# Side-chain replacements in a minibinder against a putative TetR family regulator

The target was a putative TetR family transcriptional regulator from Gordonia soli.

Target sequence: MLQAMEVVSSGSVIRGRPRDPSADRAILDAAFDLISAHGYAKVTVSAIIARAGTSSATVYRRWPTKLDLVAAAIASRRAEIDDIDTGRMDSDVASFVERLTEVMCLRPADLGDALVAELRREPGLSAAVADTMVAPRLRVIAAILDRARARGEIGEIPVDVAYSLVVGQLQSLTQVSDRALDDSYVSAAIVGATAALRAYPAARSSV

Starting minibinder sequence: SDFRDELESLARQLAAQGHRMAARIVRAFLKSQDQSLRAVVRVLEQLLKMLPDDPAVQELLREAKEALEKADEEERRQ

A model of the two together, with the target as the first chain:
Amino acid sequence: MLQAMEVVSSGSVIRGRPRDPSADRAILDAAFDLISAHGYAKVTVSAIIARAGTSSATVYRRWPTKLDLVAAAIASRRAEIDDIDTGRMDSDVASFVERLTEVMCLRPADLGDALVAELRREPGLSAAVADTMVAPRLRVIAAILDRARARGEIGEIPVDVAYSLVVGQLQSLTQVSDRALDDSYVSAAIVGATAALRAYPAARSSV
Amino acid sequence: SDFRDELESLARQLAAQGHRMAARIVRAFLKSQDQSLRAVVRVLEQLLKMLPDDPAVQELLREAKEALEKADEEERRQ
């Protein structure tokens, strides 16, 4: 209802109010629902605005393009990986790999086959979703590495290399096979990732 | 069409059987925002790939698929 959303006279609604995370969610949910029902190509930003019951100014300010908006909507359905600090690198990496496995196993189940197919047909969209998801994961890995180095558990390693060593092996599996990420595989991945993180500074002769 | 109790029971069963990652995936699903019947079917299909012979996963997947088909049929009649 337009009047319930906008120029309301209640004392709690003021022009230029701070960003409302629940309003962002409503917009992203509307986008996701419409794309899931009709496909990326057929959905317009104006249809999303209408379904969300919001203003075009609000949407375009946050997501300047359809691509930005839809990428954010898809990314919002992915579970985030929260900061991990158990006090030891090995258990932090283990927790990160286990959480990432949960997220990866839920992604095909949560998105649906049609939307996964849309991502493969829309190269810019797939890249935008991937970019949206990488940065928070890099920040978690960087924090793990910083603490591990401060404790003397590892030497210097660039965070992008560490991300590749921890995440890359799991991503490669999901790209080339239907192999299940079962307990034995996850355990091997954790062992391999922690060993590689320890070995990297020595292999570079980093004295 | 709410499979929360069944999925919580499944997670405990899987953990007791030593299927740690399968139990974790069910528990992570229970914290997710999308717990629709379609999402329930999808997560159970993922579990069946990990545990193809597990009778509890097989049975719950069958039940969830039946519930999903009934819900889709009712939607078409409207």

All structures were predicted, and every binding outcome was computed from their interfaces rather than measured.

(1) The first candidate carried G18R, replacing a loop glycine of the binder that only grazed target D183. The replacement was predicted to render the binder far less sticky toward the target, and the starting design remained the baseline. No reliable pose emerged from which to read new contacts. Glycine permits backbone angles that other residues adopt poorly, so arginine may have strained the loop leading into helix 2.

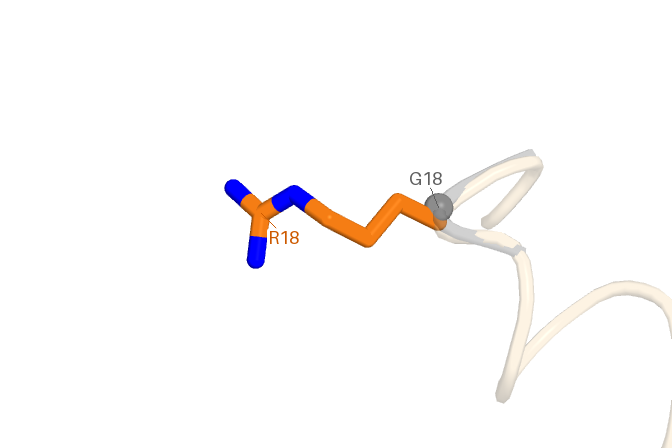
G18R is laid onto the baseline pose, with the old side chain gray and the new one orange; target residues, blue in close-ups, are too distant to appear here. These views use one predicted model apiece and draw its polar contacts as dashes; only those that persist from model to model count as bonds in the text.

(2) R42F put an aromatic ring in binder helix 3, where the arginine had rested against target A109. The computed verdict on binding was strongly unfavorable, and the candidate was set aside. The complex could not be modelled with confidence. Although phenylalanine might seem a natural partner for alanine, the arginine's charge or flexibility perhaps mattered more than nonpolar surface.

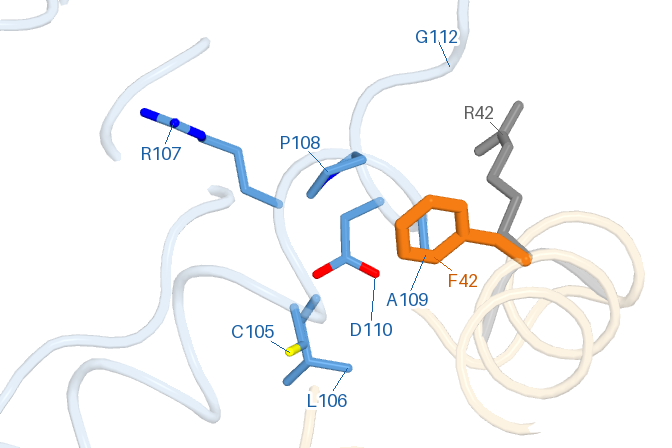
R42F is laid onto the baseline pose beside target residues C105 to D110 and G112.

(3) D34I exchanged a binder loop aspartate, which had no persistent target contact, for a branched hydrophobic residue. Set against the baseline, this candidate underperformed by a wide margin in the prediction. It had no dependable pose, and the contacts offered no explanation. The loop may have needed a polar residue to hold its shape.

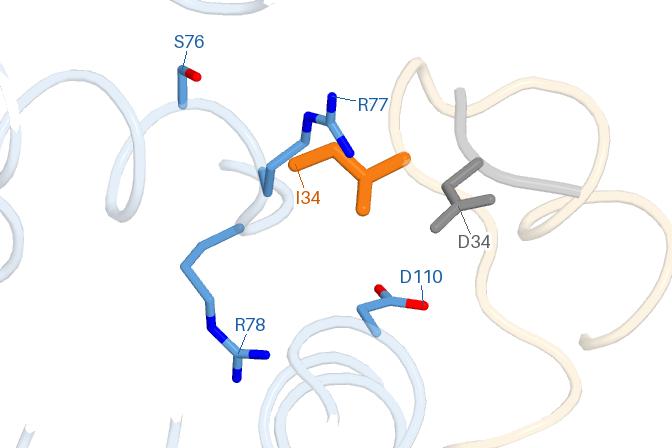
D34I is superimposed on the baseline pose near target S76, R77, R78 and D110.

(4) In binder helix 2, F29M replaced the ring that lay against target L106 with a flexible thioether chain. The variant was dropped, being predicted to bind much worse. Its placement on the target was uncertain. Since both residues are hydrophobic, the loss suggested that the ring's breadth and rigidity mattered, whether for covering L106 or for supporting the binder's fold.

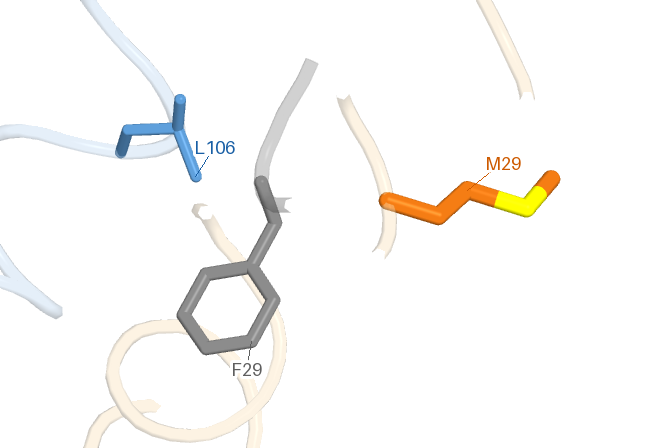
F29M is laid onto the baseline pose next to target L106.

(5) D34V placed valine at the binder loop position where aspartate had lacked a steady target partner. With it installed, the design was expected to prove a far inferior binder. No trustworthy pose was obtained. Valine and isoleucine are both uncharged and branched close to the backbone, so either property could have underlain their shared outcome.

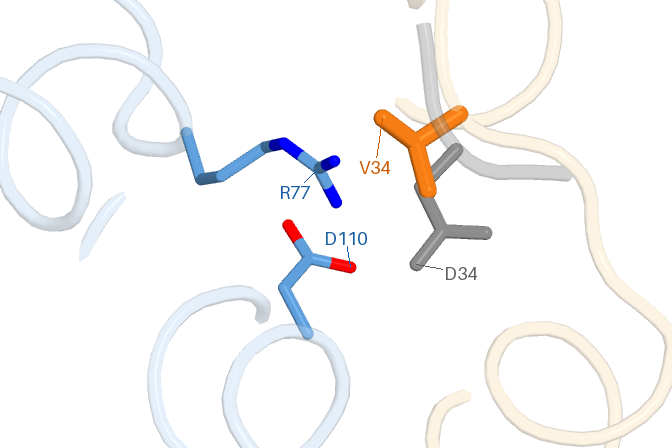
D34V is overlaid on the baseline pose with target R77 and D110.

(6) R42N substituted a short, neutral amide for the helix 3 arginine that met target A109. In the model, this made the binder much less sticky toward the target. New contacts could not be assigned reliably. Polarity alone apparently could not stand in for arginine, which pointed to its reach or positive charge.

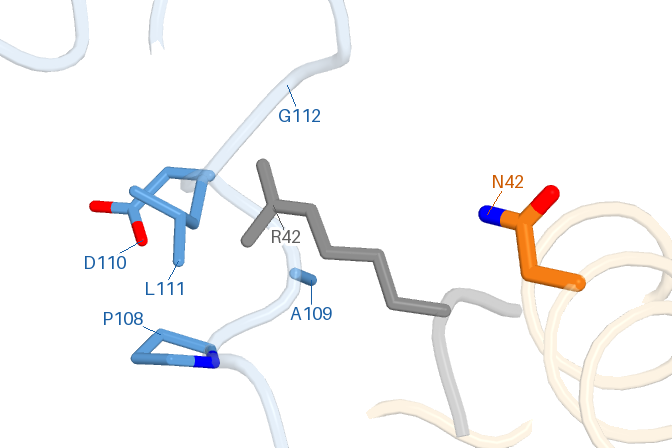
R42N is shown with target P108, A109, D110, L111 and G112.

(7) R42W introduced the largest aromatic side chain at the same binder position beside target A109. Here the predicted verdict was heavily unfavorable. The candidate found no convincing pose, so bulk seemed no substitute either. Phenylalanine, asparagine and tryptophan all removed a positive charge near target D110, a plausible common cause, although the starting model showed no salt bridge there.

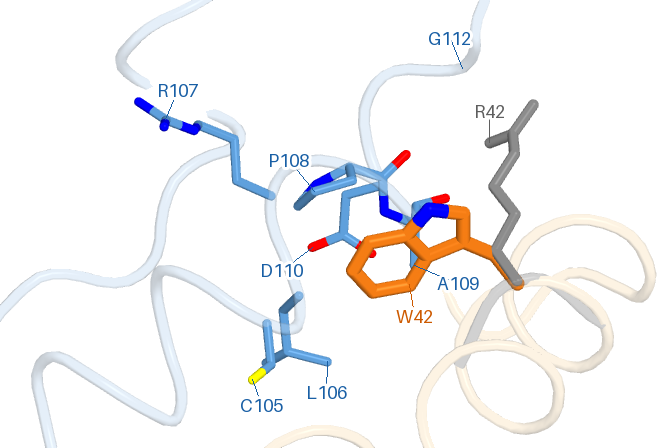
R42W is laid onto the baseline pose alongside target C105 to D110 and G112.

(8) K49Y changed a lysine of binder helix 3 that just brushed target A180. The candidate's computed standing fell far below that of the baseline. No bound arrangement was well supported, and so slight an original contact hardly accounted for the loss. The lysine may have contributed through attraction to nearby target D178, or by favoring the helix.

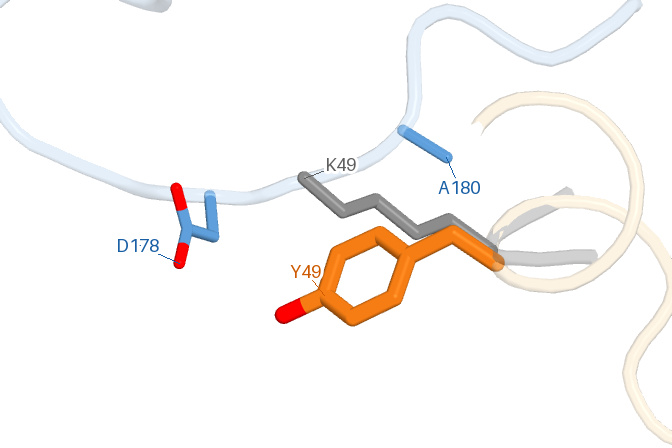
K49Y is superimposed on the baseline pose near target D178 and A180.

(9) R24D reversed the charge of a binder helix 2 arginine that lay against target E98 and E102 and formed salt bridges with them. This variant was discarded, with much weaker predicted binding. It yielded no reliable complex. Aspartate could not preserve those bridges and would face the glutamates with a like charge, so attraction probably gave way to repulsion.

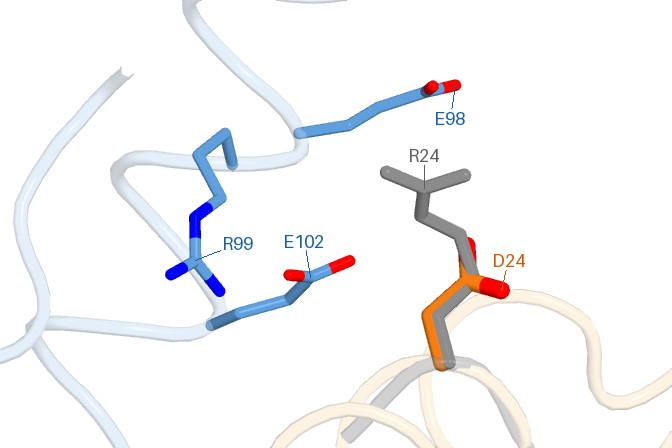
R24D is laid onto the baseline pose opposite target E98, R99 and E102.

(10) Q33Y replaced a binder loop glutamine that made no lasting contact with the target. With tyrosine in place, the design was predicted to be a greatly inferior binder, leaving the starting sequence as the baseline. The pose was unresolved, and the contacts did not reveal why. A bulky ring may have disturbed the loop between helices 2 and 3.

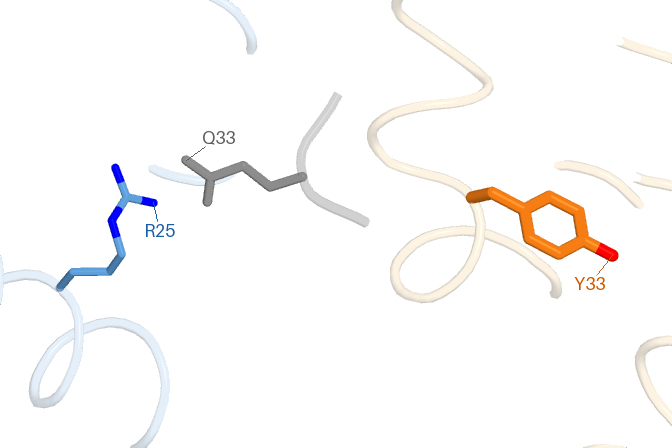
Q33Y is overlaid on the baseline pose with target R25.

(11) S36D added a negative charge to the same binder loop, where serine had no consistent target contact. The replacement rendered the binder far stickier in the prediction, and this candidate became the baseline. The binder shifted on the target, and its D36 only grazed the target's own S36. Elsewhere, binder D34 came to rest against target F32, and binder R42 against target S36. The aspartate's direct contact seemed too slight to explain the gain, which may instead have arisen from an altered loop conformation or the changed pose.

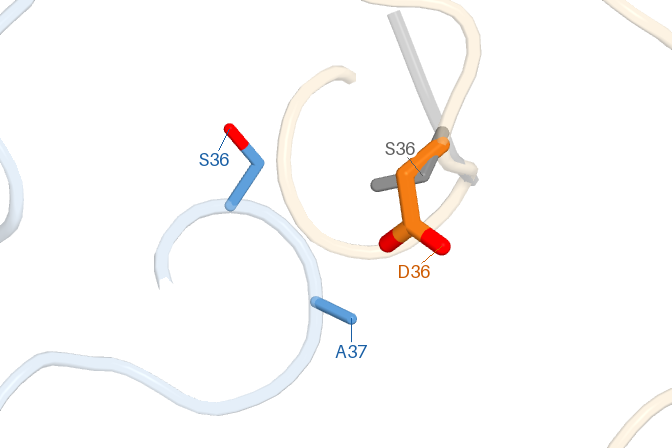
S36D is shown near target S36 and A37, with the previous binder laid onto the new pose.

(12) S32E, made on the design carrying S36D, replaced a serine at the end of binder helix 2 that lightly touched target R77 and R78. The modelled verdict on binding was favorable, and both replacements were carried forward as the baseline. E32 formed a salt bridge with target R99, while the contacts of binder D34 with target F32 and binder R42 with target S36 disappeared. Glutamate has the reach and charge to pair with arginine, and that pairing probably outweighed the lost packing.

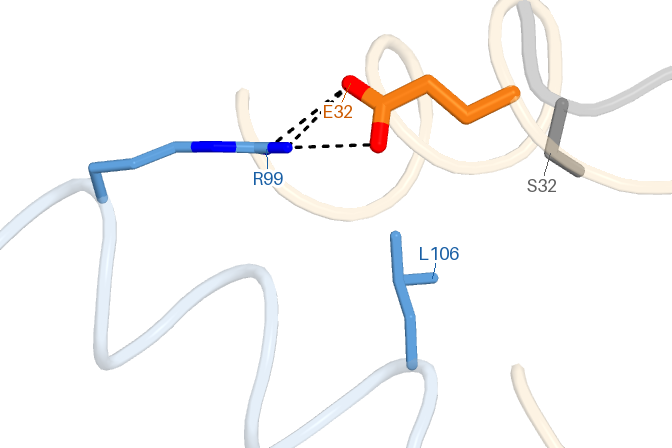
S32E is shown with target R99 and L106, the previous binder being laid onto the new pose.

(13) D34I was then made on this baseline, in which the binder's loop aspartate lay against target S22. The candidate was computed to underperform the baseline severely and was not retained. The pose moved, bringing I34 against target A109 and binder R42 into a salt bridge with target D113. New contacts thus did not guarantee a better interface. As with the earlier isoleucine and valine, a branched hydrophobic residue appeared ill suited to this loop position.

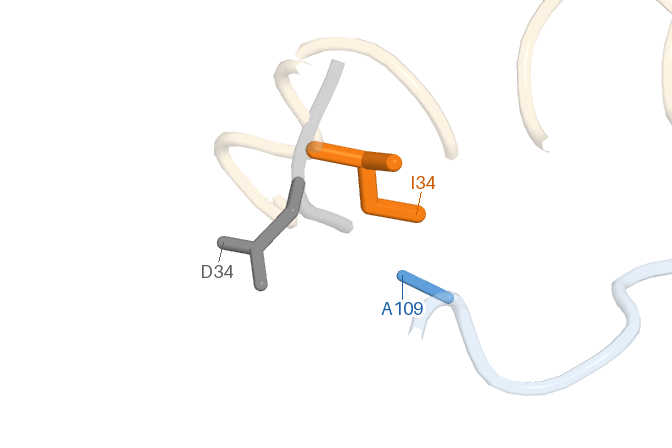
D34I is shown beside target A109, with the previous binder laid onto the new pose.

(14) M21E altered a methionine of binder helix 2 that nestled among target E98, T101, D183 and V186 and made a backbone hydrogen bond to D183. The variant was rejected, as it was expected to bind far worse. No pose could be assigned with confidence. Glutamate probably sacrificed nonpolar packing against T101 and V186 while pressing a negative charge between acidic residues.

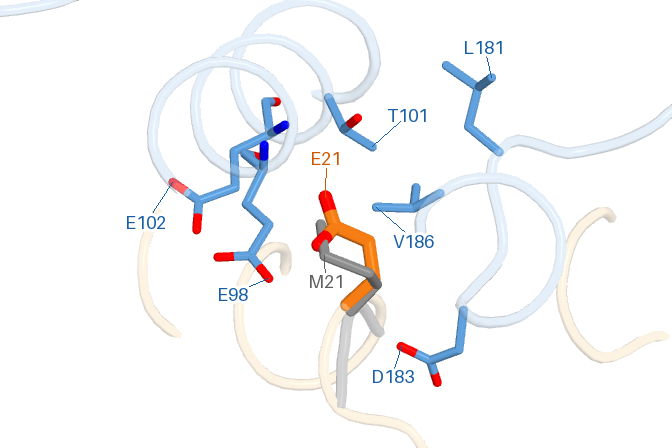
M21E is laid onto the baseline pose among target E98, T101, E102, L181, D183 and V186.

(15) M50R placed a positive charge in binder helix 3, where methionine had packed against target A180 and D182. With arginine installed, the design was modelled as an inferior binder, and the baseline stood. R50 lay against A180 and L181 and hydrogen-bonded to the backbone of L181, but no longer packed against D182. The new bond presumably did not repay the lost packing and the cost of drawing a charged group partly out of water.

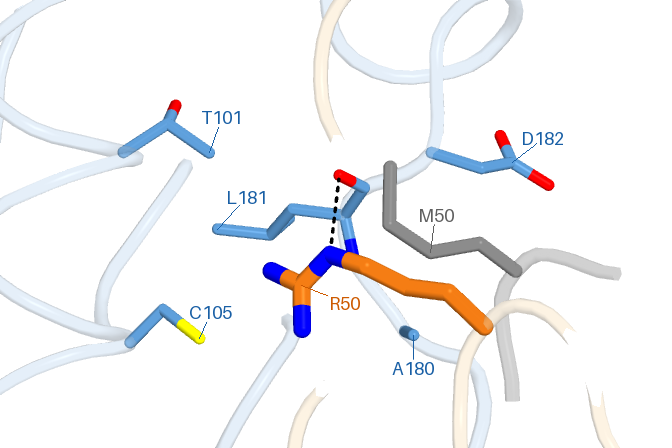
M50R is shown with target T101, C105, A180, L181 and D182.

(16) K49V shortened the binder helix 3 side chain that skimmed target A180. This was predicted to leave the binder less sticky toward the target, and it was not kept. The pose shifted, although V49 made much the same marginal contact with A180, so local contacts explained little. Valine, like tyrosine, removes the positive charge and favors a helix less than lysine does, and either effect could have contributed to both results.

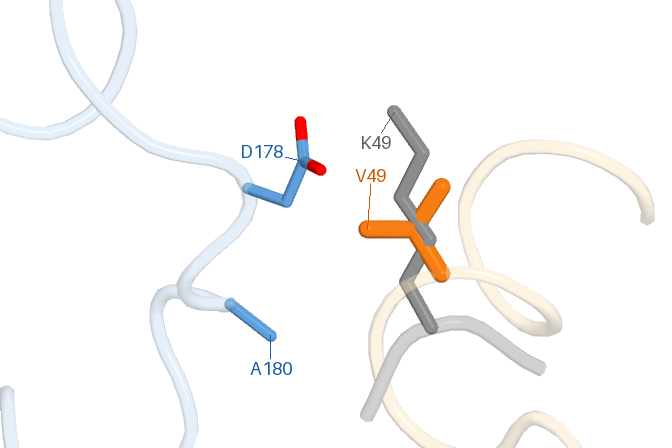
K49V is shown near target D178 and A180.

The best design overall was candidate 12, which combined S36D and S32E. It was predicted to bind far better than the starting design, and its interface was modelled with confidence.

Final sequence: SDFRDELESLARQLAAQGHRMAARIVRAFLKEQDQDLRAVVRVLEQLLKMLPDDPAVQELLREAKEALEKADEEERRQ

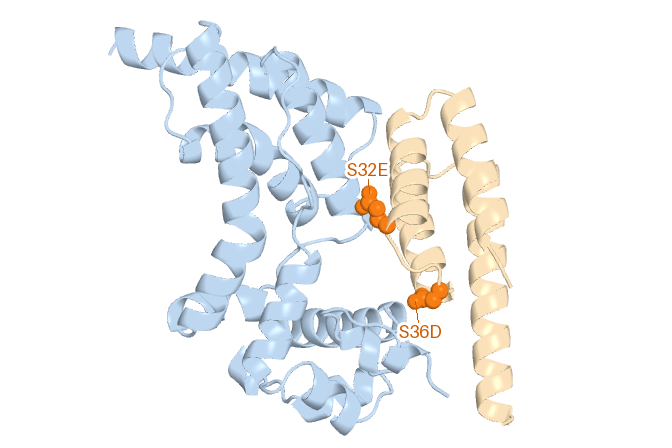
The whole final complex is shown with the target pale blue, the binder pale orange, and the side chains introduced by S32E and S36D as orange spheres.

Taken together, the predictions favored a binder whose helix 2 carried most of the interface and matched the target's charges locally. Binder R20 formed a salt bridge with target E98 and a backbone hydrogen bond to D183, binder R24 bridged to target E98 and E102, and binder E32 paired with target R99. Hydrophobic side chains lay between these charges, with binder M21 among target E98, T101, D183 and V186, binder I25 against target E102 and C105, and the aromatic ring of binder F29 on target L106. R20 and I25 were never replaced, so their importance was inferred from contacts alone.

Outside that helix, the predictions favored a polar, acidic binder loop containing Q33, D34 and D36, with D34 against target S22. In helix 3 they preferred methionine to arginine at position 50, against target A180 and D182, and long basic side chains at positions 42 and 49, although neither of these was a main contact in the final complex. They disfavored acidic residues at binder positions 21 and 24, methionine in place of the ring at 29, tyrosine at 33, branched hydrophobic residues at 34, and arginine in place of the loop glycine at 18.